Side-chain swaps in a minibinder against a DUF2922 domain-containing protein

The target was a DUF2922 domain-containing protein from Bacillales, with the sequence: MTNTLQLIFQLENDKALTLSVAAPKENVTDAEVAAVMQTIVEQNAFKRDDASIVAKKAARLVNRTVKEFNVM

The starting minibinder had the sequence: SNYDPKNDYFTVEDLKKLSKRQRKVAILLLGLEVKNSKDKKILKVIKKFKKTGGDVKKFSKKEKEILVKFVREHKDLNKLFYEIKKENQ

The predicted pose of the binder on its target:
């Protein structure tokens, strides 16, 4: 099982930017995620194609389970 | 331009050049992942990084190397830290 925390931001060019954090700590709270995202917006630390992040859009914790079949 | 994980990696020199603004983000990103490490040395270094506000002037050479190695070993962190430091060119 793998967990990925997706932080989804609105860019100034009407596109979105997703920052992915692999294997986030257990029991990440809404408040913690919101605070991290707000700091990222305020510090303007990431850009994509010269577009700056202007707002938080969404945050998701994605759990992925993989079953491997033996096909050899 | 595009991120290349084979050649675009975060370094000790990059760590030393982070602004106060960039260090705030770095601290938060490290905090989201730190419990996945069972290595007490990295946990201690990350705690010091948070307490000092990312002021690595207070770090030994070994402490800086430990932190950078942790970032490089985690591809998601390496990508994020590399993108943060690009502003410093």
């Amino acid at each position: 099982m793998t967990n990925t925390l997706q932080l989804i931001f609105q860019l100034e060019n009407d596109k979105a930017l997703t920052l992915s954090v692999a294997a986030p700590k257990e029991n990440v709270t809404d408040a913690e995620v919101a605070a991290v995202m707000q700091t990222i917006v305020e510090q303007n630390a990431f850009k994509r194609d010269d577009a700056s992040i202007v707002a938080k859009k969404a945050a998701r914790l994605v759990n992925r389970t993989v079953k491997e079949f033996n096909v050899m | 331009s595009n991120y290349d994980p084979k050649n675009d990696y975060f370094t000790v020199e990059d760590l030393k050049k982070l602004s106060k603004r960039q260090r705030k983000v770095a601290i938060l990103l490290l905090g989201l992942e730190v419990k996945n490490s069972k290595d007490k040395k990295i946990l201690k270094v990350i705690k010091k990084f948070k307490k000092t506000g990312g002021d690595v002037k207070k770090f030994s050479k070994k402490e800086k190397e430990i932190l950078v190695k942790f970032v490089r070993e985690h591809k998601d962190l390496n990508k994020l830290f590399y993108e943060i430091k690009k502003e410093n060119q």

All structures were computed rather than measured, and each change in binding reflects how a structure prediction model scored that variant's interface.

The first trial, R21F, was predicted to diminish binding relative to the starting design, which remained the parent sequence, the best so far. Arg21, in binder helix 2, had rested against target Gln43 and hydrogen-bonded to the backbone of Gln43 and Asn44. A phenyl ring cannot form such bonds, although the variant could not be placed reliably enough to show what it did instead.

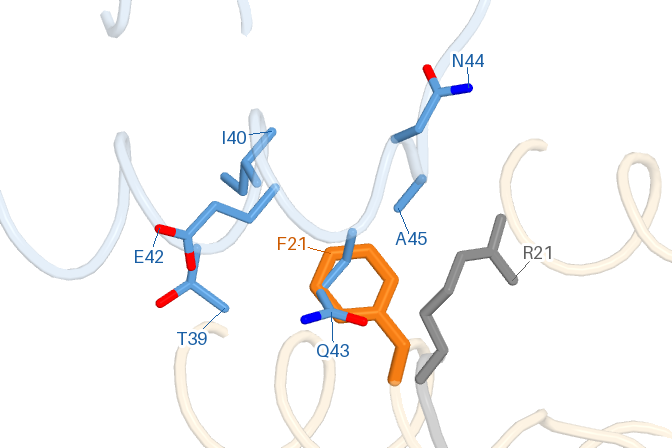
R21F laid onto the parent's pose near target Gln43 and Asn44, with the old side chain in gray, the new one in orange and target residues in blue. In every panel, a dashed line is a polar contact in that particular model; only those that persist from model to model count as bonds in the text.

Further along helix 2, L32Y was inferior by the score. Binder Leu32 had lain among target Leu5, Val21 and Val36, with a main-chain hydrogen bond to target Lys25. The variant had no dependable binding geometry, but tyrosine was plausibly too large or too polar for this aliphatic patch.

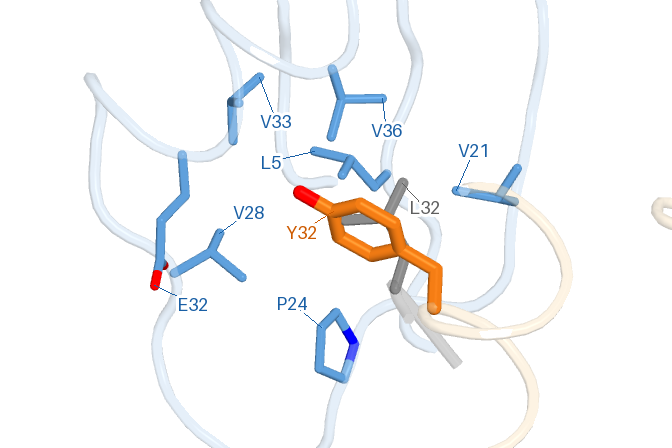
L32Y with target Leu5, Val21, Val28 and Val36.

The swap E87Q, in binder helix 5, was predicted to boost binding and entered the parent sequence. Glu87 had only grazed target Asn44, whereas Gln87 lay against target Lys47. Elsewhere, binder Lys35 and Asn36 gained contact with target Pro24, and Asn36 hydrogen-bonded to the backbone of target Lys25. Binder Arg21 lost its backbone hydrogen bonds, and Leu32 drew away from target Val21. These mixed changes did not clearly explain the gain, particularly since an acid might have been expected to suit a nearby lysine.

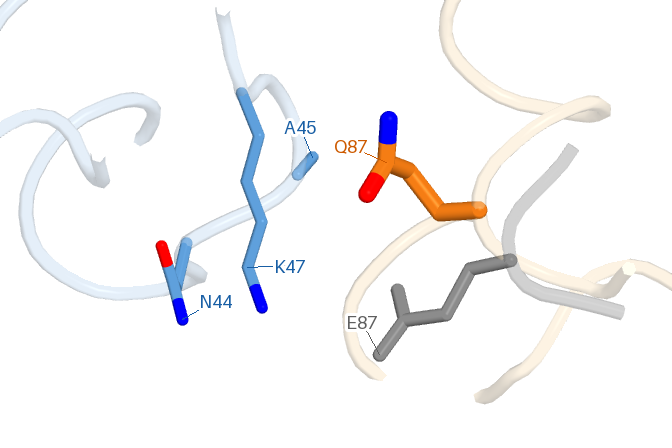
E87Q with target Asn44, Ala45 and Lys47.

On this new parent, the predicted effect of V25Q was negative. Binder Val25, in helix 2, had nestled among target Ile40, Gln43, Ala45 and Phe46. No trustworthy complex emerged for the variant, but a longer side chain ending in an amide probably suited these largely nonpolar surroundings poorly.

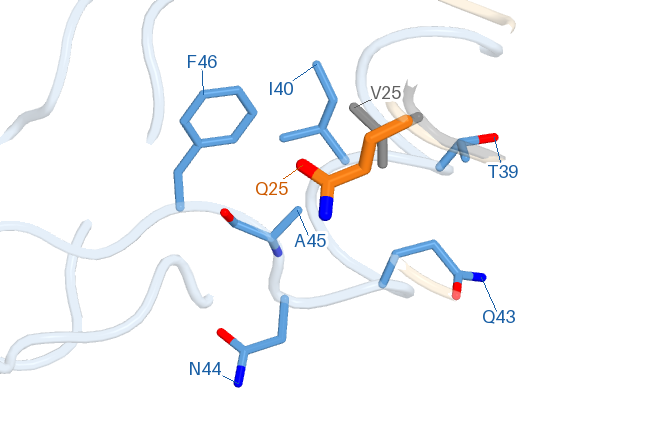
V25Q laid onto the parent's pose near target Ile40, Gln43, Ala45 and Phe46.

A variant combining R21T and V25I was expected to be a far weaker binder. Binder Arg21 and Val25, a helical turn apart, had both touched target Gln43, so the swaps shortened one of its neighbours while enlarging another. The new contacts were uncertain, and this trial alone could not assign the loss to either swap.

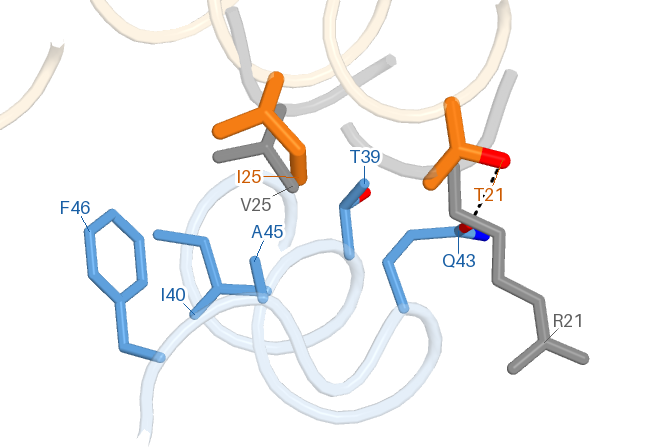
R21T and V25I with target Thr39, Ile40, Gln43, Ala45 and Phe46.

R21L on its own was predicted to diminish binding sharply. In this parent, binder Arg21 simply leaned on target Gln43, so a lost hydrogen bond could not account for the result. The leucine variant found no convincing position on the target; as with phenylalanine, a pure hydrocarbon may have been a poor match for this polar spot.

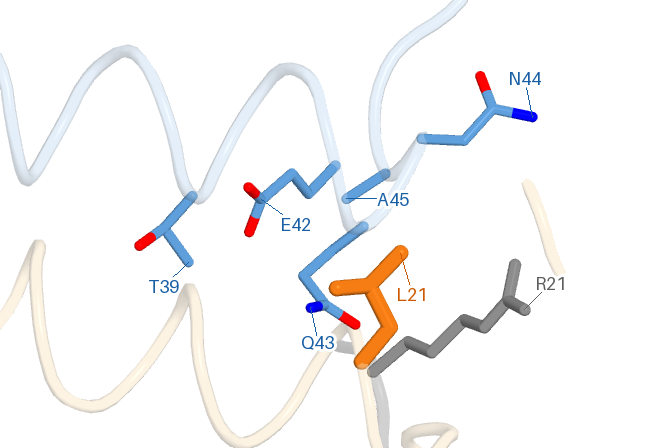
R21L laid onto the parent's pose near target Glu42, Gln43 and Asn44.

With R21H, predicted binding was essentially unchanged, and the parent sequence kept its arginine. Binder His21 preserved the packing against target Gln43 and added a hydrogen bond to it. This suggested that arginine's length and full positive charge were dispensable when another polar group could engage the glutamine.

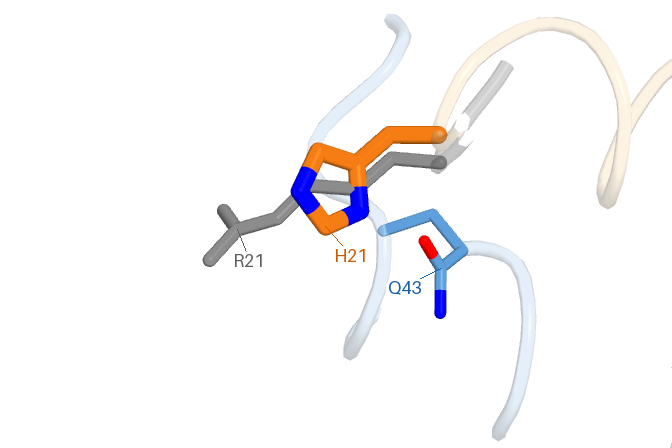
R21H with target Gln43.

The pairing of R21L with E83I was far inferior by the score. Binder Arg21 had contacted target Gln43, and Glu83, in helix 5, had lain against target Phe46. Isoleucine might seem a natural partner for that ring, but the variant could not be positioned with confidence. Because R21L alone had already caused a large predicted loss, the trial showed only that E83I did not rescue it.

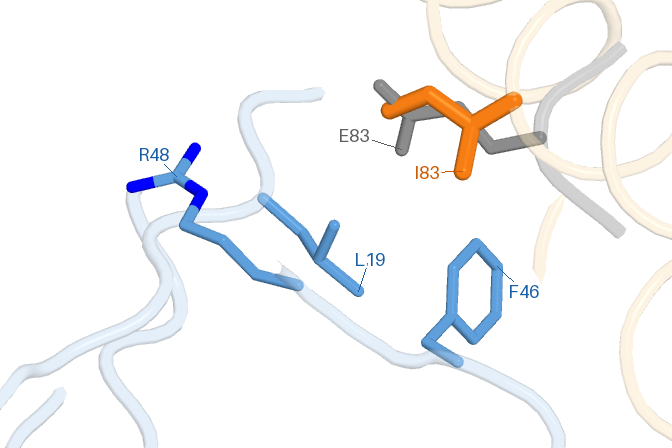
E83I with target Leu19, Phe46 and Arg48.

In binder helix 2, E33V had a strongly positive predicted effect and joined E87Q in the parent sequence. Glu33 had just brushed target Ala22, while Val33 lay lightly along the target stretch from Val21 to Lys25. Binder Arg21 regained its hydrogen bond to the backbone of target Gln43, Val25 reached target Thr39, and Leu32 picked up target Leu5. In exchange, binder Lys24 left target Gln43, and Lys35 and Asn36 left target Pro24. Since the valine itself made so little contact, the benefit may have come from a compact, uncharged residue letting the helix settle more favourably.

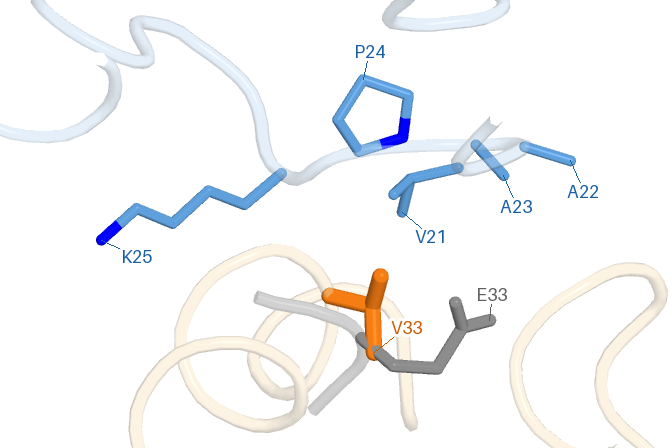
E33V with the target segment from Val21 to Lys25.

Q87F was expected to give a weaker binder than the updated parent. Binder Gln87 now only skimmed the target from Asn44 to Lys47, whereas Phe87 pressed against Asn44, Ala45 and Lys47. Binder Val25, however, lost target Thr39. Closer local packing was therefore no guarantee of improvement, perhaps because the ring disturbed the seating of helix 2.

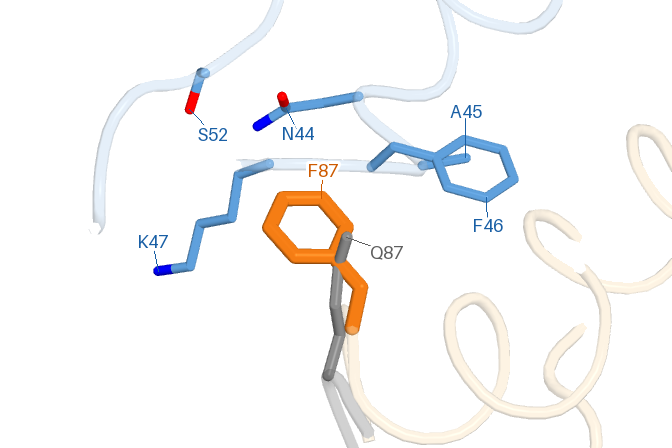
Q87F with target Asn44, Ala45, Phe46 and Lys47.

The predicted effect of R21V was negative. The binder's new valine still touched target Gln43 but could not reproduce arginine's hydrogen bond to its backbone. Binder Val25 lost target Thr39, Ile40 and Gln43, while binder Lys24 gained target Thr39 and Leu32 gained target Glu32. The pattern suggested a shifted helix and again argued against a nonpolar residue at position 21.

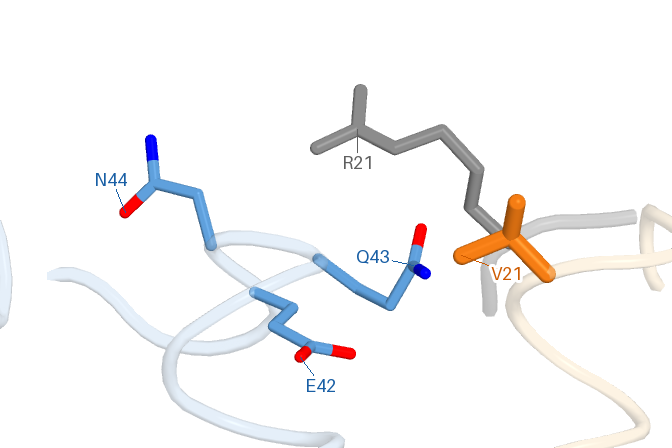
R21V with target Glu42, Gln43 and Asn44.

V33F was predicted to diminish binding greatly. Binder Phe33 packed against target Val21, which the valine had scarcely reached. At the same time, binder His74 lost its packing and backbone hydrogen bond with target Ala22, and Arg21 lost its bond to target Gln43. The ring probably took up too much room, compromising polar contacts both nearby and farther off.

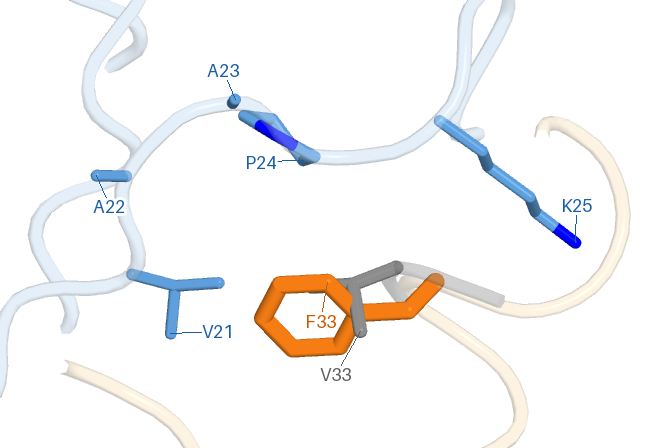
V33F with target Val21, Ala22, Ala23, Pro24 and Lys25.

Tested alone, V25I was about level with the parent by the score and was not carried forward. Binder Val25 had contacted target Thr39, Ile40, Gln43 and Ala45, of which Ile25 kept only Gln43. Binder Lys24 gained target Thr39, and Lys79 came near the like charge of target Arg48. Tolerance of isoleucine hinted that threonine, or the combination, had caused the earlier loss with R21T and V25I, though the parent had changed in between.

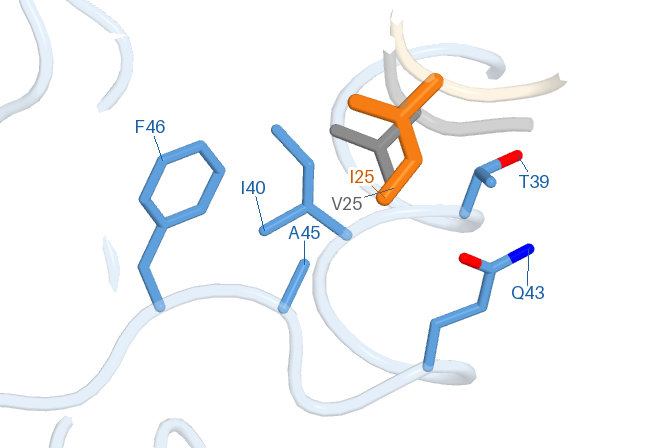
V25I with target Thr39, Ile40, Gln43 and Ala45.

H74N, in a binder loop, was inferior by the score. His74 had rested on target Ala22 and hydrogen-bonded to its backbone. Asn74 hardly reached that alanine, and neighbouring binder Lys75 also lost contact with it. Although asparagine can form hydrogen bonds, it apparently lacked the reach or packing surface of the imidazole ring.

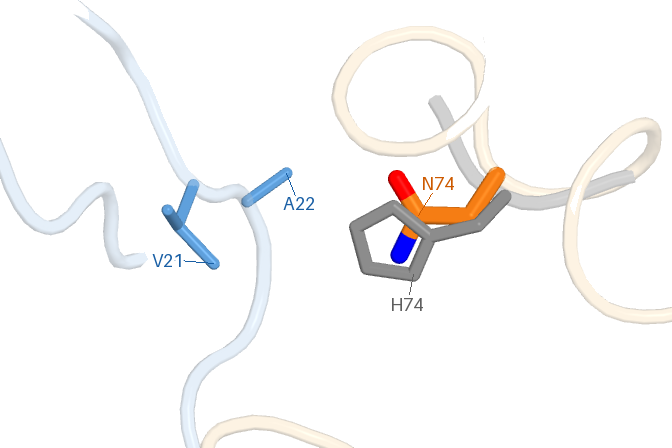
H74N with target Val21 and Ala22.

Together, L28F and I84V were expected to yield a much weaker binder. Leu28, in binder helix 2, had sat against target Val36 and Thr39, and Ile84, in helix 5, against target Phe46. Crowding at the first site and lost packing at the second were both plausible, but the variant's placement was unreliable and neither swap was tested separately.

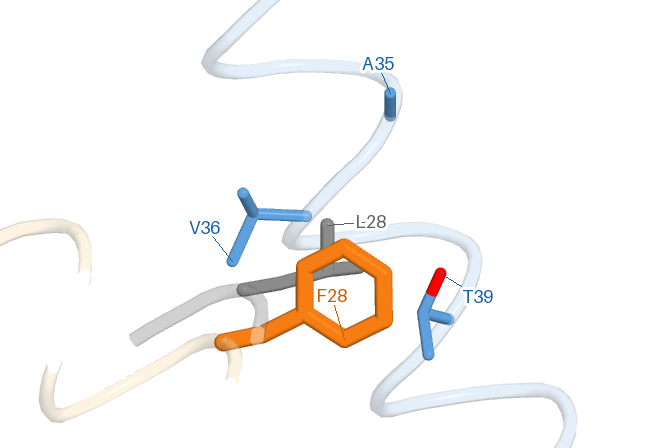
L28F with target Ala35, Val36 and Thr39.

For D76I, in binder helix 5, the predicted effect was strongly negative. Asp76 had lain along the target strand at Ser20, Val21 and Ala22, hydrogen-bonding to the backbone of Ala22. Ile76 retained only packing with Ala22, while binder Val25 lost target Thr39 and Leu32 lost target Leu5. The carboxylate likely served as an anchor, satisfying a backbone group that a hydrocarbon could merely cover.

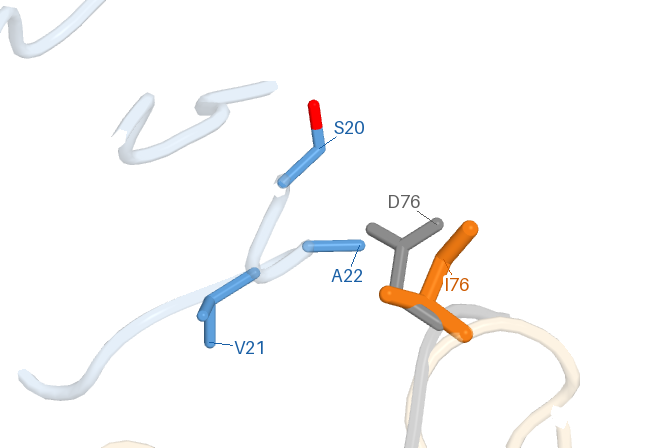
D76I with target Ser20, Val21 and Ala22.

The combination of R21S and K35G, both in binder helix 2, was superior by the score and became the parent sequence. Ser21 stayed against target Gln43 and hydrogen-bonded to that residue, replacing arginine's bond to its backbone. Gly35 made only glancing contact with target Lys25, against which binder Lys35 had packed. A short polar partner for the glutamine or the separation of like charges might have helped, but neither swap could be credited alone.

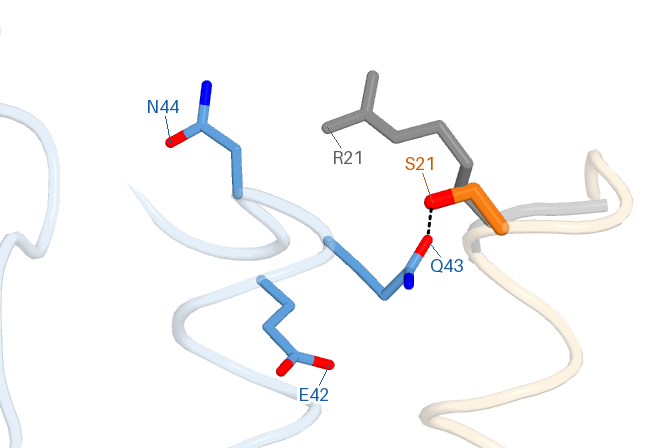
R21S with target Glu42, Gln43 and Asn44.

The best design overall carried R21S, E33V, K35G and E87Q. Its interface was modelled with confidence, and it was expected to be a far stronger binder than the starting design. Its sequence was: SNYDPKNDYFTVEDLKKLSKSQRKVAILLLGLVVGNSKDKKILKVIKKFKKTGGDVKKFSKKEKEILVKFVREHKDLNKLFYEIKKQNQ

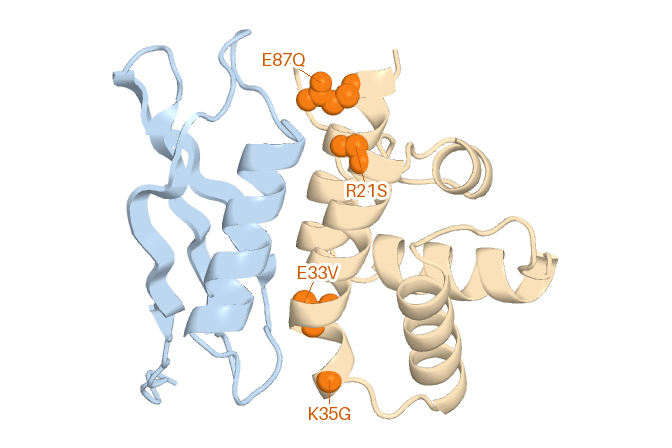
The whole final complex, with the target in pale blue, the binder in pale orange and the side chains that differ from the start as orange spheres.

Overall, the predictions favoured an aliphatic centre bordered by hydrogen bonds. On binder helix 2, Val25 met target Thr39, Ile40, Gln43 and Ala45, Leu28 met target Val36 and Thr39, and Leu32 met target Leu5 and Val36. On helix 5, Leu80, Glu83 and Ile84 gathered around target Phe46, with Glu83 also forming a salt bridge to target Arg48. Binder His74 and Asp76 bonded to the backbone of target Ala22, and each was preferred to the replacement tried. Binder Asn36 bonded to the backbone of the adjoining target loop, although it, like Leu80, was never varied.

At the binder's remaining tested sites, the predictions favoured compact valine over glutamate or phenylalanine at 33, and glutamine over the same alternatives at 87. Position 21 suited a polar partner for target Gln43, namely arginine, histidine or, alongside Gly35, serine, though threonine paired with Ile25 fared badly. They disfavoured hydrophobic residues at 21 and 76, glutamine at 25 and tyrosine at 32. Every variant that introduced phenylalanine or tyrosine was predicted to bind more weakly, suggesting that this surface was better served by moderately sized side chains and well-placed hydrogen bonds than by added bulk.